The starting design is an antibody Fv modelled against a bacterial 4Fe-4S dicluster domain-containing protein.

Target sequence: MEANKSRSLMPEIYVSRNRCKRCGVCIELCPSHVYVASEEGYPEPRNIEKCTQCQLCELWCPDYAIEIEVHEDER

Starting design: VH: QVQLVQSGAEVKKPGSSVKVSCKASGGTSSRYYMSWVRQAPGQGLEWMGGIIILYGVPNYAQKFQGRVTITADESTSTAYMELSSLRSEDTAVYYCARIDLEKYYKAFDVWGKGTTVTVSS VL: QSVLTQPPSVSAAPGQKVTISCSGSSSNIYFNHVSWYQQLPGTAPKLLIYDSNKRPSGIPDRFSGSKSGTSATLGITGLQTGDEADYYCGTFDFAGHPSYVFGGGTKLTVL

Predicted starting complex, target first:
Amino acid sequence: MEANKSRSLMPEIYVSRNRCKRCGVCIELCPSHVYVASEEGYPEPRNIEKCTQCQLCELWCPDYAIEIEVHEDER
Amino acid sequence: QVQLVQSGAEVKKPGSSVKVSCKASGGTSSRYYMSWVRQAPGQGLEWMGGIIILYGVPNYAQKFQGRVTITADESTSTAYMELSSLRSEDTAVYYCARIDLEKYYKAFDVWGKGTTVTVSS
Amino acid sequence: QSVLTQPPSVSAAPGQKVTISCSGSSSNIYFNHVSWYQQLPGTAPKLLIYDSNKRPSGIPDRFSGSKSGTSATLGITGLQTGDEADYYCGTFDFAGHPSYVFGGGTKLTVL
Repeated sequence: MEANKSRSLMPEIYVSRNRCKRCGVCIELCPSHVYVASEEGYPEPRNIEKCTQCQLCELWCPDYAIEIEVHEDER
Repeated sequence: QVQLVQSGAEVKKPGSSVKVSCKASGGTSSRYYMSWVRQAPGQGLEWMGGIIILYGVPNYAQKFQGRVTITADESTSTAYMELSSLRSEDTAVYYCARIDLEKYYKAFDVWGKGTTVTVSS
Repeated sequence: QSVLTQPPSVSAAPGQKVTISCSGSSSNIYFNHVSWYQQLPGTAPKLLIYDSNKRPSGIPDRFSGSKSGTSATLGITGLQTGDEADYYCGTFDFAGHPSYVFGGGTKLTVL
């Protein structure tokens, strides 16, 4: 098991099902394929270890349903 | 409330680079998506790319990929845009504009006044 | 910037109303909210409409927005000479490369 750098692999991703209208944009958009659709069509971050913290899914979500919480890091 | 203060006008030669800064002051949010939008004389608005200040990860318009570098200094709430290999068609006003991710609307609600970059031989 | 199509110009007399269209596609307007920006001559753009139909504080209710399918519309009633400006629609696009796109702009003349 590789020890990933905490800054790139420590996001917490919250998906609000009451806001999400299941358009699938975040699933299609994510270049690292973090999300898989649930049976009901909601994004589930099943591959969160692949997340590069680019925030595209949060920014592009039309329903404001995705929130990414990133640990503070050094630059 | 929030103001975006940009660096001053630049006159550049073809083949050189320019780096423009945009500092956010005021406000209480730390989660800004800061974008660069340019406008050539008599032309429309053209999005170049942006960066979330806090996270430091940029994204770019495909047209500018490879020529533009967007960076941020989160300690001073400042974003930078550097455009390399300048050509005369890069003569434009370069605006910064932000989206406040904490306000739950995805719109450029604050704009800088623009930085005029002139590329001439 | 032909991703979002706007008429190049519109005109109407003071006190009248005008609409400005913005045509997009399934990769942008269909799924995403549309913003409208006003640019007075020699100034930076200013946010006029967000979330397709909402006004920021300080924008009068004679400015309105709507969206249907792949199209958005800005409506302006009670036109004033101070409304002469360029108007841009803008939205997020995800075709191929994630981007933000503006329409080509519409010049409003108040005759």

Binder residues carry the prefix H: or L: for the heavy or light chain, target residues have none, and numbering runs sequentially along each chain rather than by an antibody scheme. All structures are computed, and the effect of each replacement is inferred from the predicted interface, not measured.

The Fv sits over a short target helix and its flanking loops. H:R31 forms a salt bridge with E58, H:Y33 rests on L59, and CDR-H2 covers C54, Q55, L56 and V70. In CDR-H3, H:Y104 lies against Y64 and H:K106 hydrogen-bonds to the target backbone. The light chain contributes L:F31 at C23 and V25, L:F92 at L59 and W60, and L:F94 at V25 and E28.

The first mutant combines H:K106Q with L:S99G, and predicted binding is stronger. Glutamine keeps the lysine's hydrogen bonds to the backbone of L59 and C61, stays against Y64, and shifts its packing from L59 to W60. A neutral amide may suit this site because it can donate hydrogen bonds without burying a charge. The serine only grazes W60, and glycine makes no lasting contact. Nearby, H:I99 reaches W60, L:H33 bonds to the P62 backbone and L:F92 moves from L59 to L29, while L:D93 and L:P98 release W60. This mutant alone cannot apportion the gain, and it becomes the working design with both replacements.

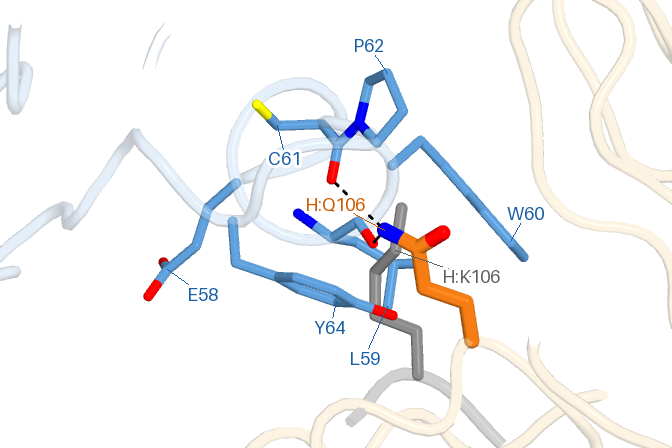
H:K106Q beside E58, L59, W60, C61, P62 and Y64, with the old side chain gray, the new one orange and target residues blue. Throughout, dashed lines are the polar contacts of just the one model drawn; the text follows the consensus of the predictions, so the two can differ.

With H:Y104R and H:Y105R together, computed binding goes up. Arginine at H:104 preserves the tyrosine's backbone hydrogen bond and packing with Y64, though it brings a positive charge close to R19. At H:105, either residue merely brushes Y64. These contacts do not explain the improvement, and both arginines are carried forward.

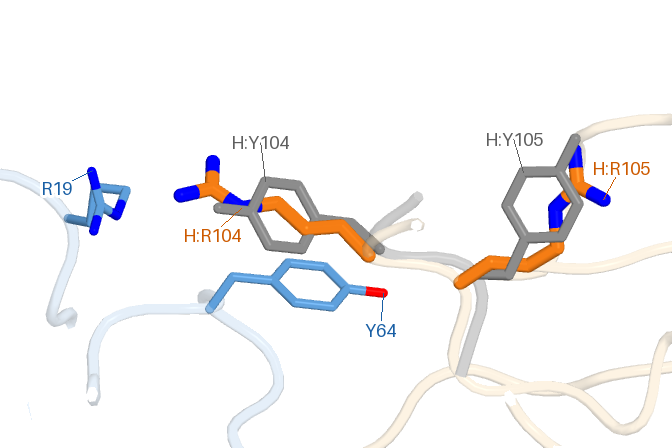
H:Y104R and H:Y105R with target residues R19 and Y64.

L:N32Y is predicted to be harmless, with no clear benefit. The asparagine skims V25, W60 and P62, whereas tyrosine settles against the last two. However, H:N59 leaves L56 and L:F94 leaves E28, which may offset the new packing. The working design keeps asparagine.

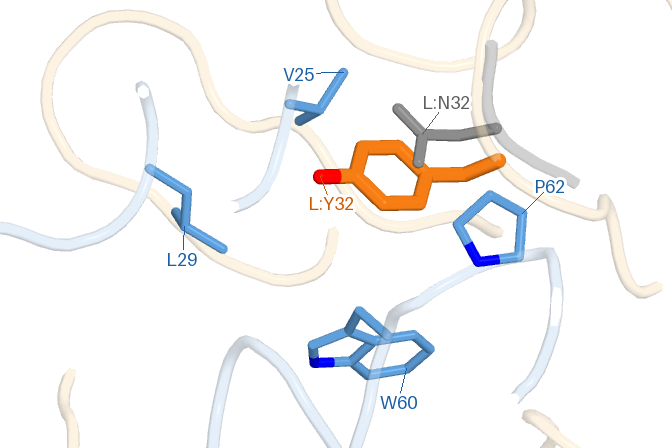
L:N32Y with V25, L29, W60 and P62.

H:Q106Y is computed to be highly unfavorable. Tyrosine lies against E58, L59 and Y64 but lacks the glutamine's backbone hydrogen bonds and its contact with W60. H:I99 also loses W60, L:F92 slips from L29 back to L59, and L:F94 leaves E28. The ring is probably too bulky to fit without disturbing the surrounding loops, and glutamine stays.

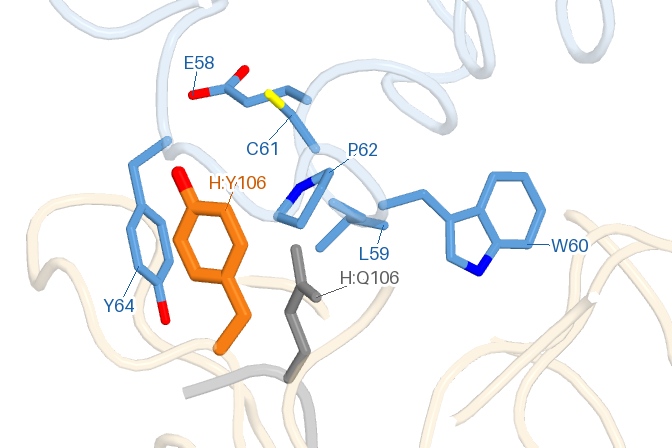
H:Q106Y with E58, L59, W60, C61, P62 and Y64.

H:I52M is predicted to be helpful. Both residues rest on Q55, so the visible differences lie among their neighbors. H:L54 gains a backbone hydrogen bond to Q55 and packs against V70, and H:Y33 reaches L56, although H:Y55 gives up Q55 and L:H33 gives up Y64. The flexible, unbranched methionine may let CDR-H2 seat better than isoleucine does. It joins the working design.

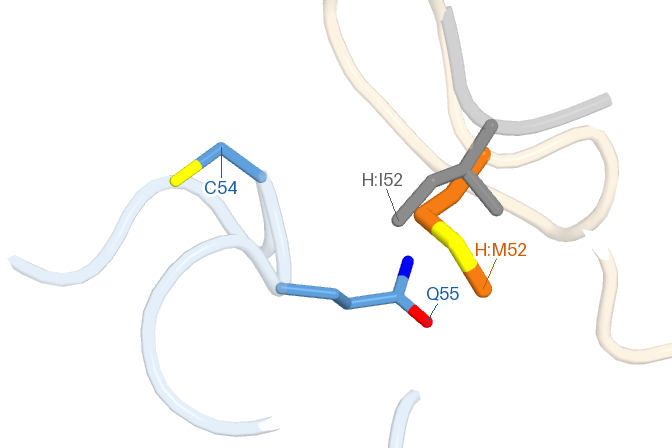
H:I52M with C54 and Q55.

When H:V57L is paired with L:F92M, predicted binding is weaker. The longer leucine contacts T52 in place of the valine's partner, C54. Methionine still meets L29 and W60, but without a flat aromatic face. Either change could be responsible, and neither is kept.

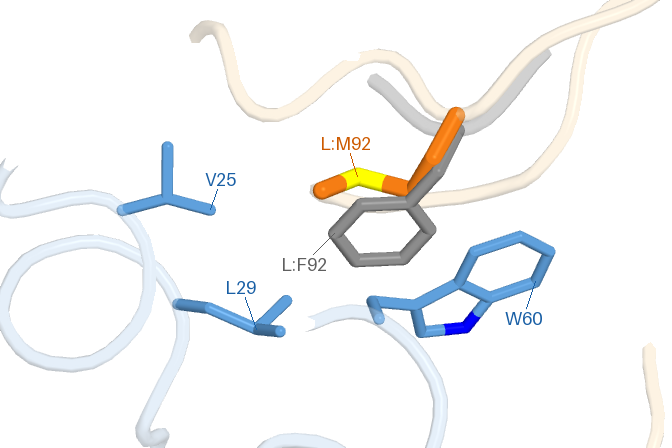
L:F92M with V25, L29 and W60.

On replacement L:F31L, computed binding goes down. Phenylalanine covers C23 and V25, while leucine only grazes V25 and P62, suggesting that this hydrophobic patch needs the reach of the ring. L:H33 regains Y64, but the heavy chain loses its contacts from H:Y33 to L56, H:L54 to V70 and H:Y55 to H71. Phenylalanine is retained.

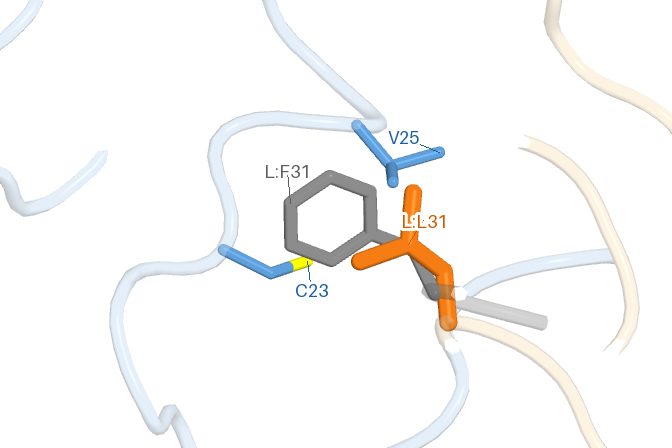
L:F31L with C23 and V25.

The combination of L:F31L and L:F92M is predicted to be harmful. Leucine holds V25 but not C23, and methionine holds W60 but not L29. L:F94 moves from E28 to L29, and H:Q106 adds a hydrogen bond to the W60 backbone. These adjustments apparently do not make up for the lost aromatic surface, and the mutant is set aside.

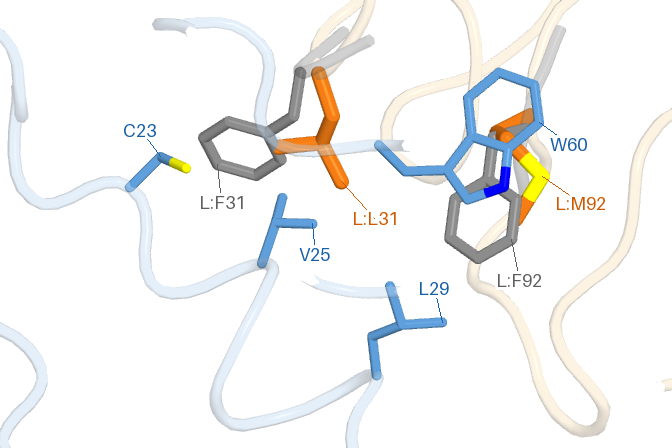
L:F31L and L:F92M with C23, V25, L29 and W60.

For H:V57L with H:R104M, predicted binding is much weaker. In the working design as it now stands, H:R104 forms a salt bridge with E67 as well as bonding to and packing against Y64. Methionine maintains none of these, and leucine at H:57 only skims T52 and C54. H:Y33 loses L56 and H:L54 loses Q55 and V70, although H:Q106 gains the W60 backbone. The lost arginine contacts are a plausible cause, but the two effects cannot be separated, and both replacements are dropped.

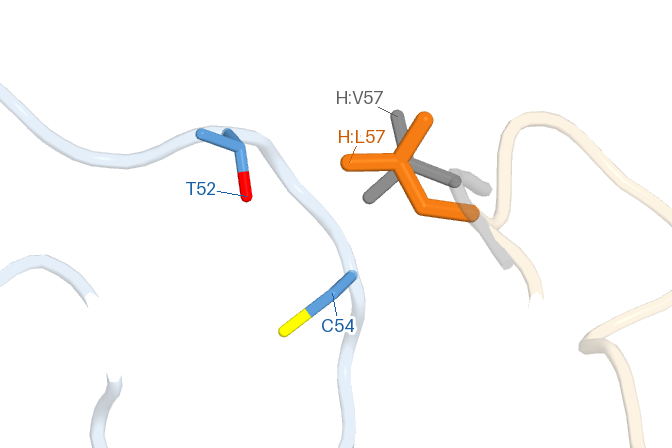
H:V57L with T52 and C54.

L:F92M on its own is computed to be unfavorable. Methionine reaches the same partners, L29 and W60, and H:Q106 again bonds to the W60 backbone, so no lost contact explains the result. A rigid ring may simply fit these side chains more closely. This replacement could account for the decline in both earlier pairs that contain it, and phenylalanine stays.

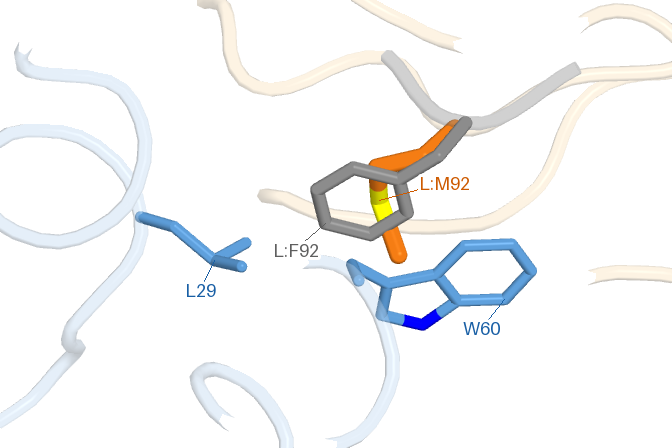
L:F92M with L29 and W60.

With the charge reversal H:R104E, computed binding goes down. Glutamate keeps the contacts with Y64 and exchanges the salt bridge to E67 for one to R19, removing the apparent repulsion there. Yet H:R31 and H:L54 lose their hydrogen bonds to Q55 and H:Y33 leaves L56, while H:Y55 returns to Q55. Pairing with E67 may be more compatible with the overall pose, so relieving one like-charge contact need not help. Arginine remains.

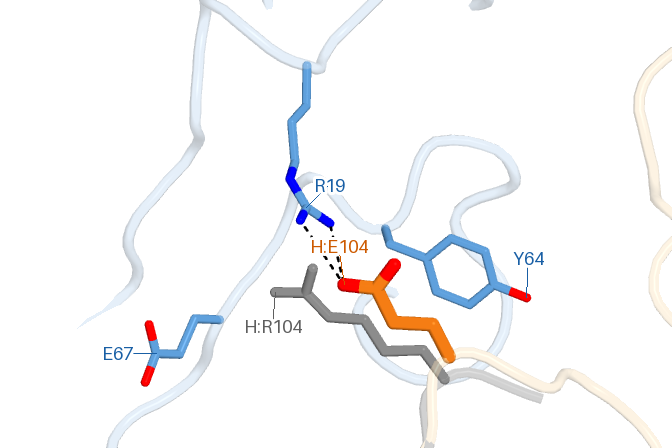
H:R104E with R19, Y64 and E67.

H:Y55E together with H:N59Q is predicted to be harmful. The tyrosine spreads across V70, H71 and E72, whereas glutamate touches only E72 and sets like charges side by side. Glutamine at H:59 keeps the asparagine's contact with L56, but H:Y33 loses that partner. The glutamate is the likelier cause, though it is not tested alone, and the working design is unchanged.

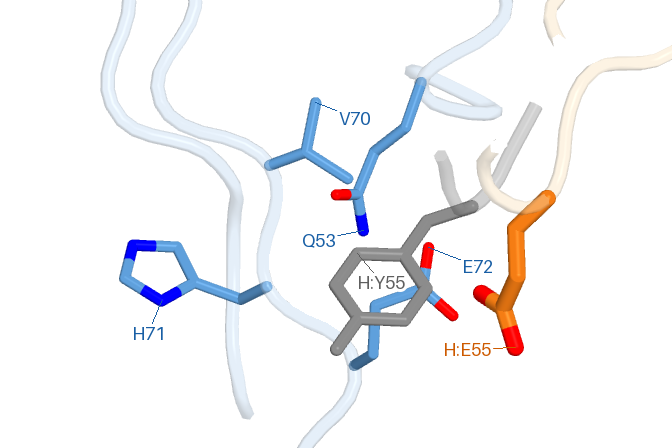
H:Y55E with Q53, V70, H71 and E72.

The reversion H:Q106K makes predicted binding much weaker. Lysine bonds to the C61 backbone and, through its own backbone, to Y64, but it loses the hydrogen bond to L59 and packs on that residue instead of W60. H:I99 leaves W60, L:F92 leaves L29 and H:Y33 leaves L56, despite new packing by L:D51 and L:F94. This single replacement shows the value of glutamine in the working design, where it stays, and suggests that it contributed to the first mutant's gain.

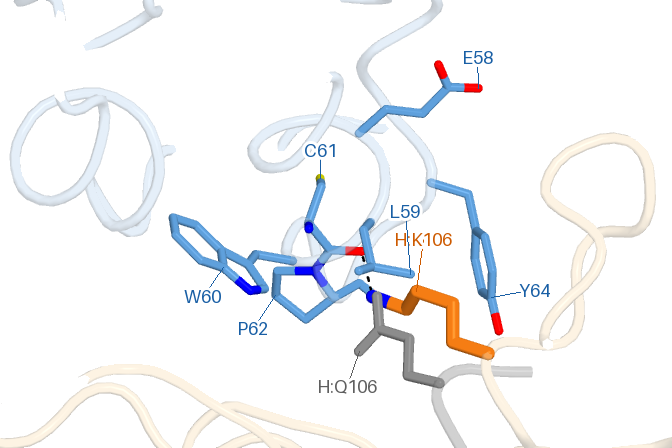
H:Q106K with E58, L59, W60, C61, P62 and Y64.

H:Q106Y combined with L:Y100F is computed to be strongly unfavorable. Here tyrosine does hydrogen-bond to the backbone of L59, W60 and C61, and it packs from L59 through P62, while L:100 rests on W60 with or without its hydroxyl. But H:106 no longer packs against Y64, H:Y33 loses L56, and H:L54 loses Q55 and V70. As with the single tyrosine mutant, the ring seems to be accommodated at its neighbors' expense, even when its own contacts look good. Neither replacement is kept.

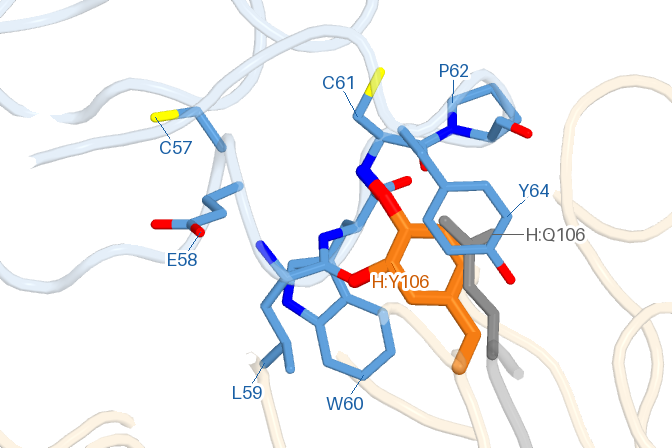
H:Q106Y with C57, E58, L59, W60, C61, P62 and Y64.

With H:L101M and L:F92G, computed binding goes down sharply. Methionine keeps the leucine's contacts with E58 and L59, but glycine has no side chain to offer L29 and W60, and L:H33 picking up Y64 does not compensate. The missing ring is the probable cause, in line with L:F92M, although an effect of H:L101M cannot be excluded. This mutant is discarded.

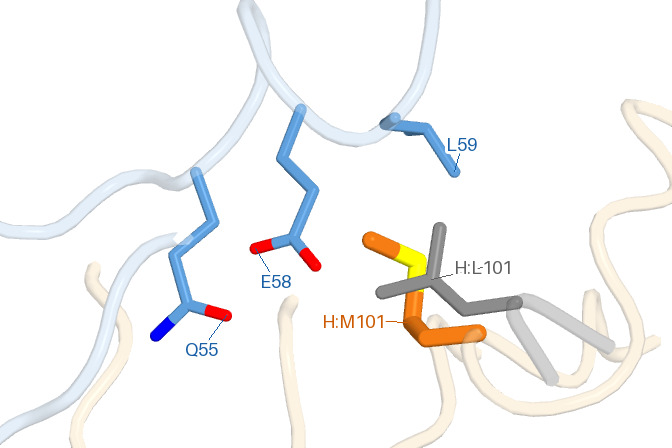
H:L101M with Q55, E58 and L59.

The best design overall is therefore the working design, carrying H:I52M, H:Y104R, H:Y105R, H:K106Q and L:S99G. Its modelled interface is confident, and its predicted binding is much stronger than that of the start.

Final design: VH: QVQLVQSGAEVKKPGSSVKVSCKASGGTSSRYYMSWVRQAPGQGLEWMGGIMILYGVPNYAQKFQGRVTITADESTSTAYMELSSLRSEDTAVYYCARIDLEKRRQAFDVWGKGTTVTVSS VL: QSVLTQPPSVSAAPGQKVTISCSGSSSNIYFNHVSWYQQLPGTAPKLLIYDSNKRPSGIPDRFSGSKSGTSATLGITGLQTGDEADYYCGTFDFAGHPGYVFGGGTKLTVL

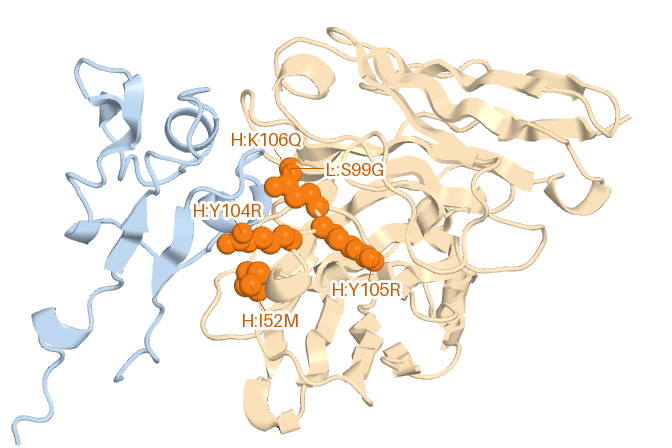
The whole final complex, with the target pale blue, the binder pale orange and side chains that differ from the start as orange spheres.

The predictions favor a binder that encloses L59, W60 and the backbone beside them. The clearest preference is for the neutral amide of glutamine at H:106, where both lysine and tyrosine are costly. Phenylalanines at L:31 and L:92 suit the hydrophobic surfaces of C23 and V25 and of L29 and W60, and smaller or more flexible substitutes are best avoided. Arginine at H:104, lying against Y64 and paired with E67, is preferred to glutamate despite nearby R19. In CDR-H2, methionine is favored over isoleucine at H:52 beside Q55. Less certainly, since they are changed only in pairs, H:57 is best left as valine and H:55 as tyrosine, with no acid next to E72. Throughout, the predictions favor side chains that fit without displacing their neighbors over those that merely add contacts of their own.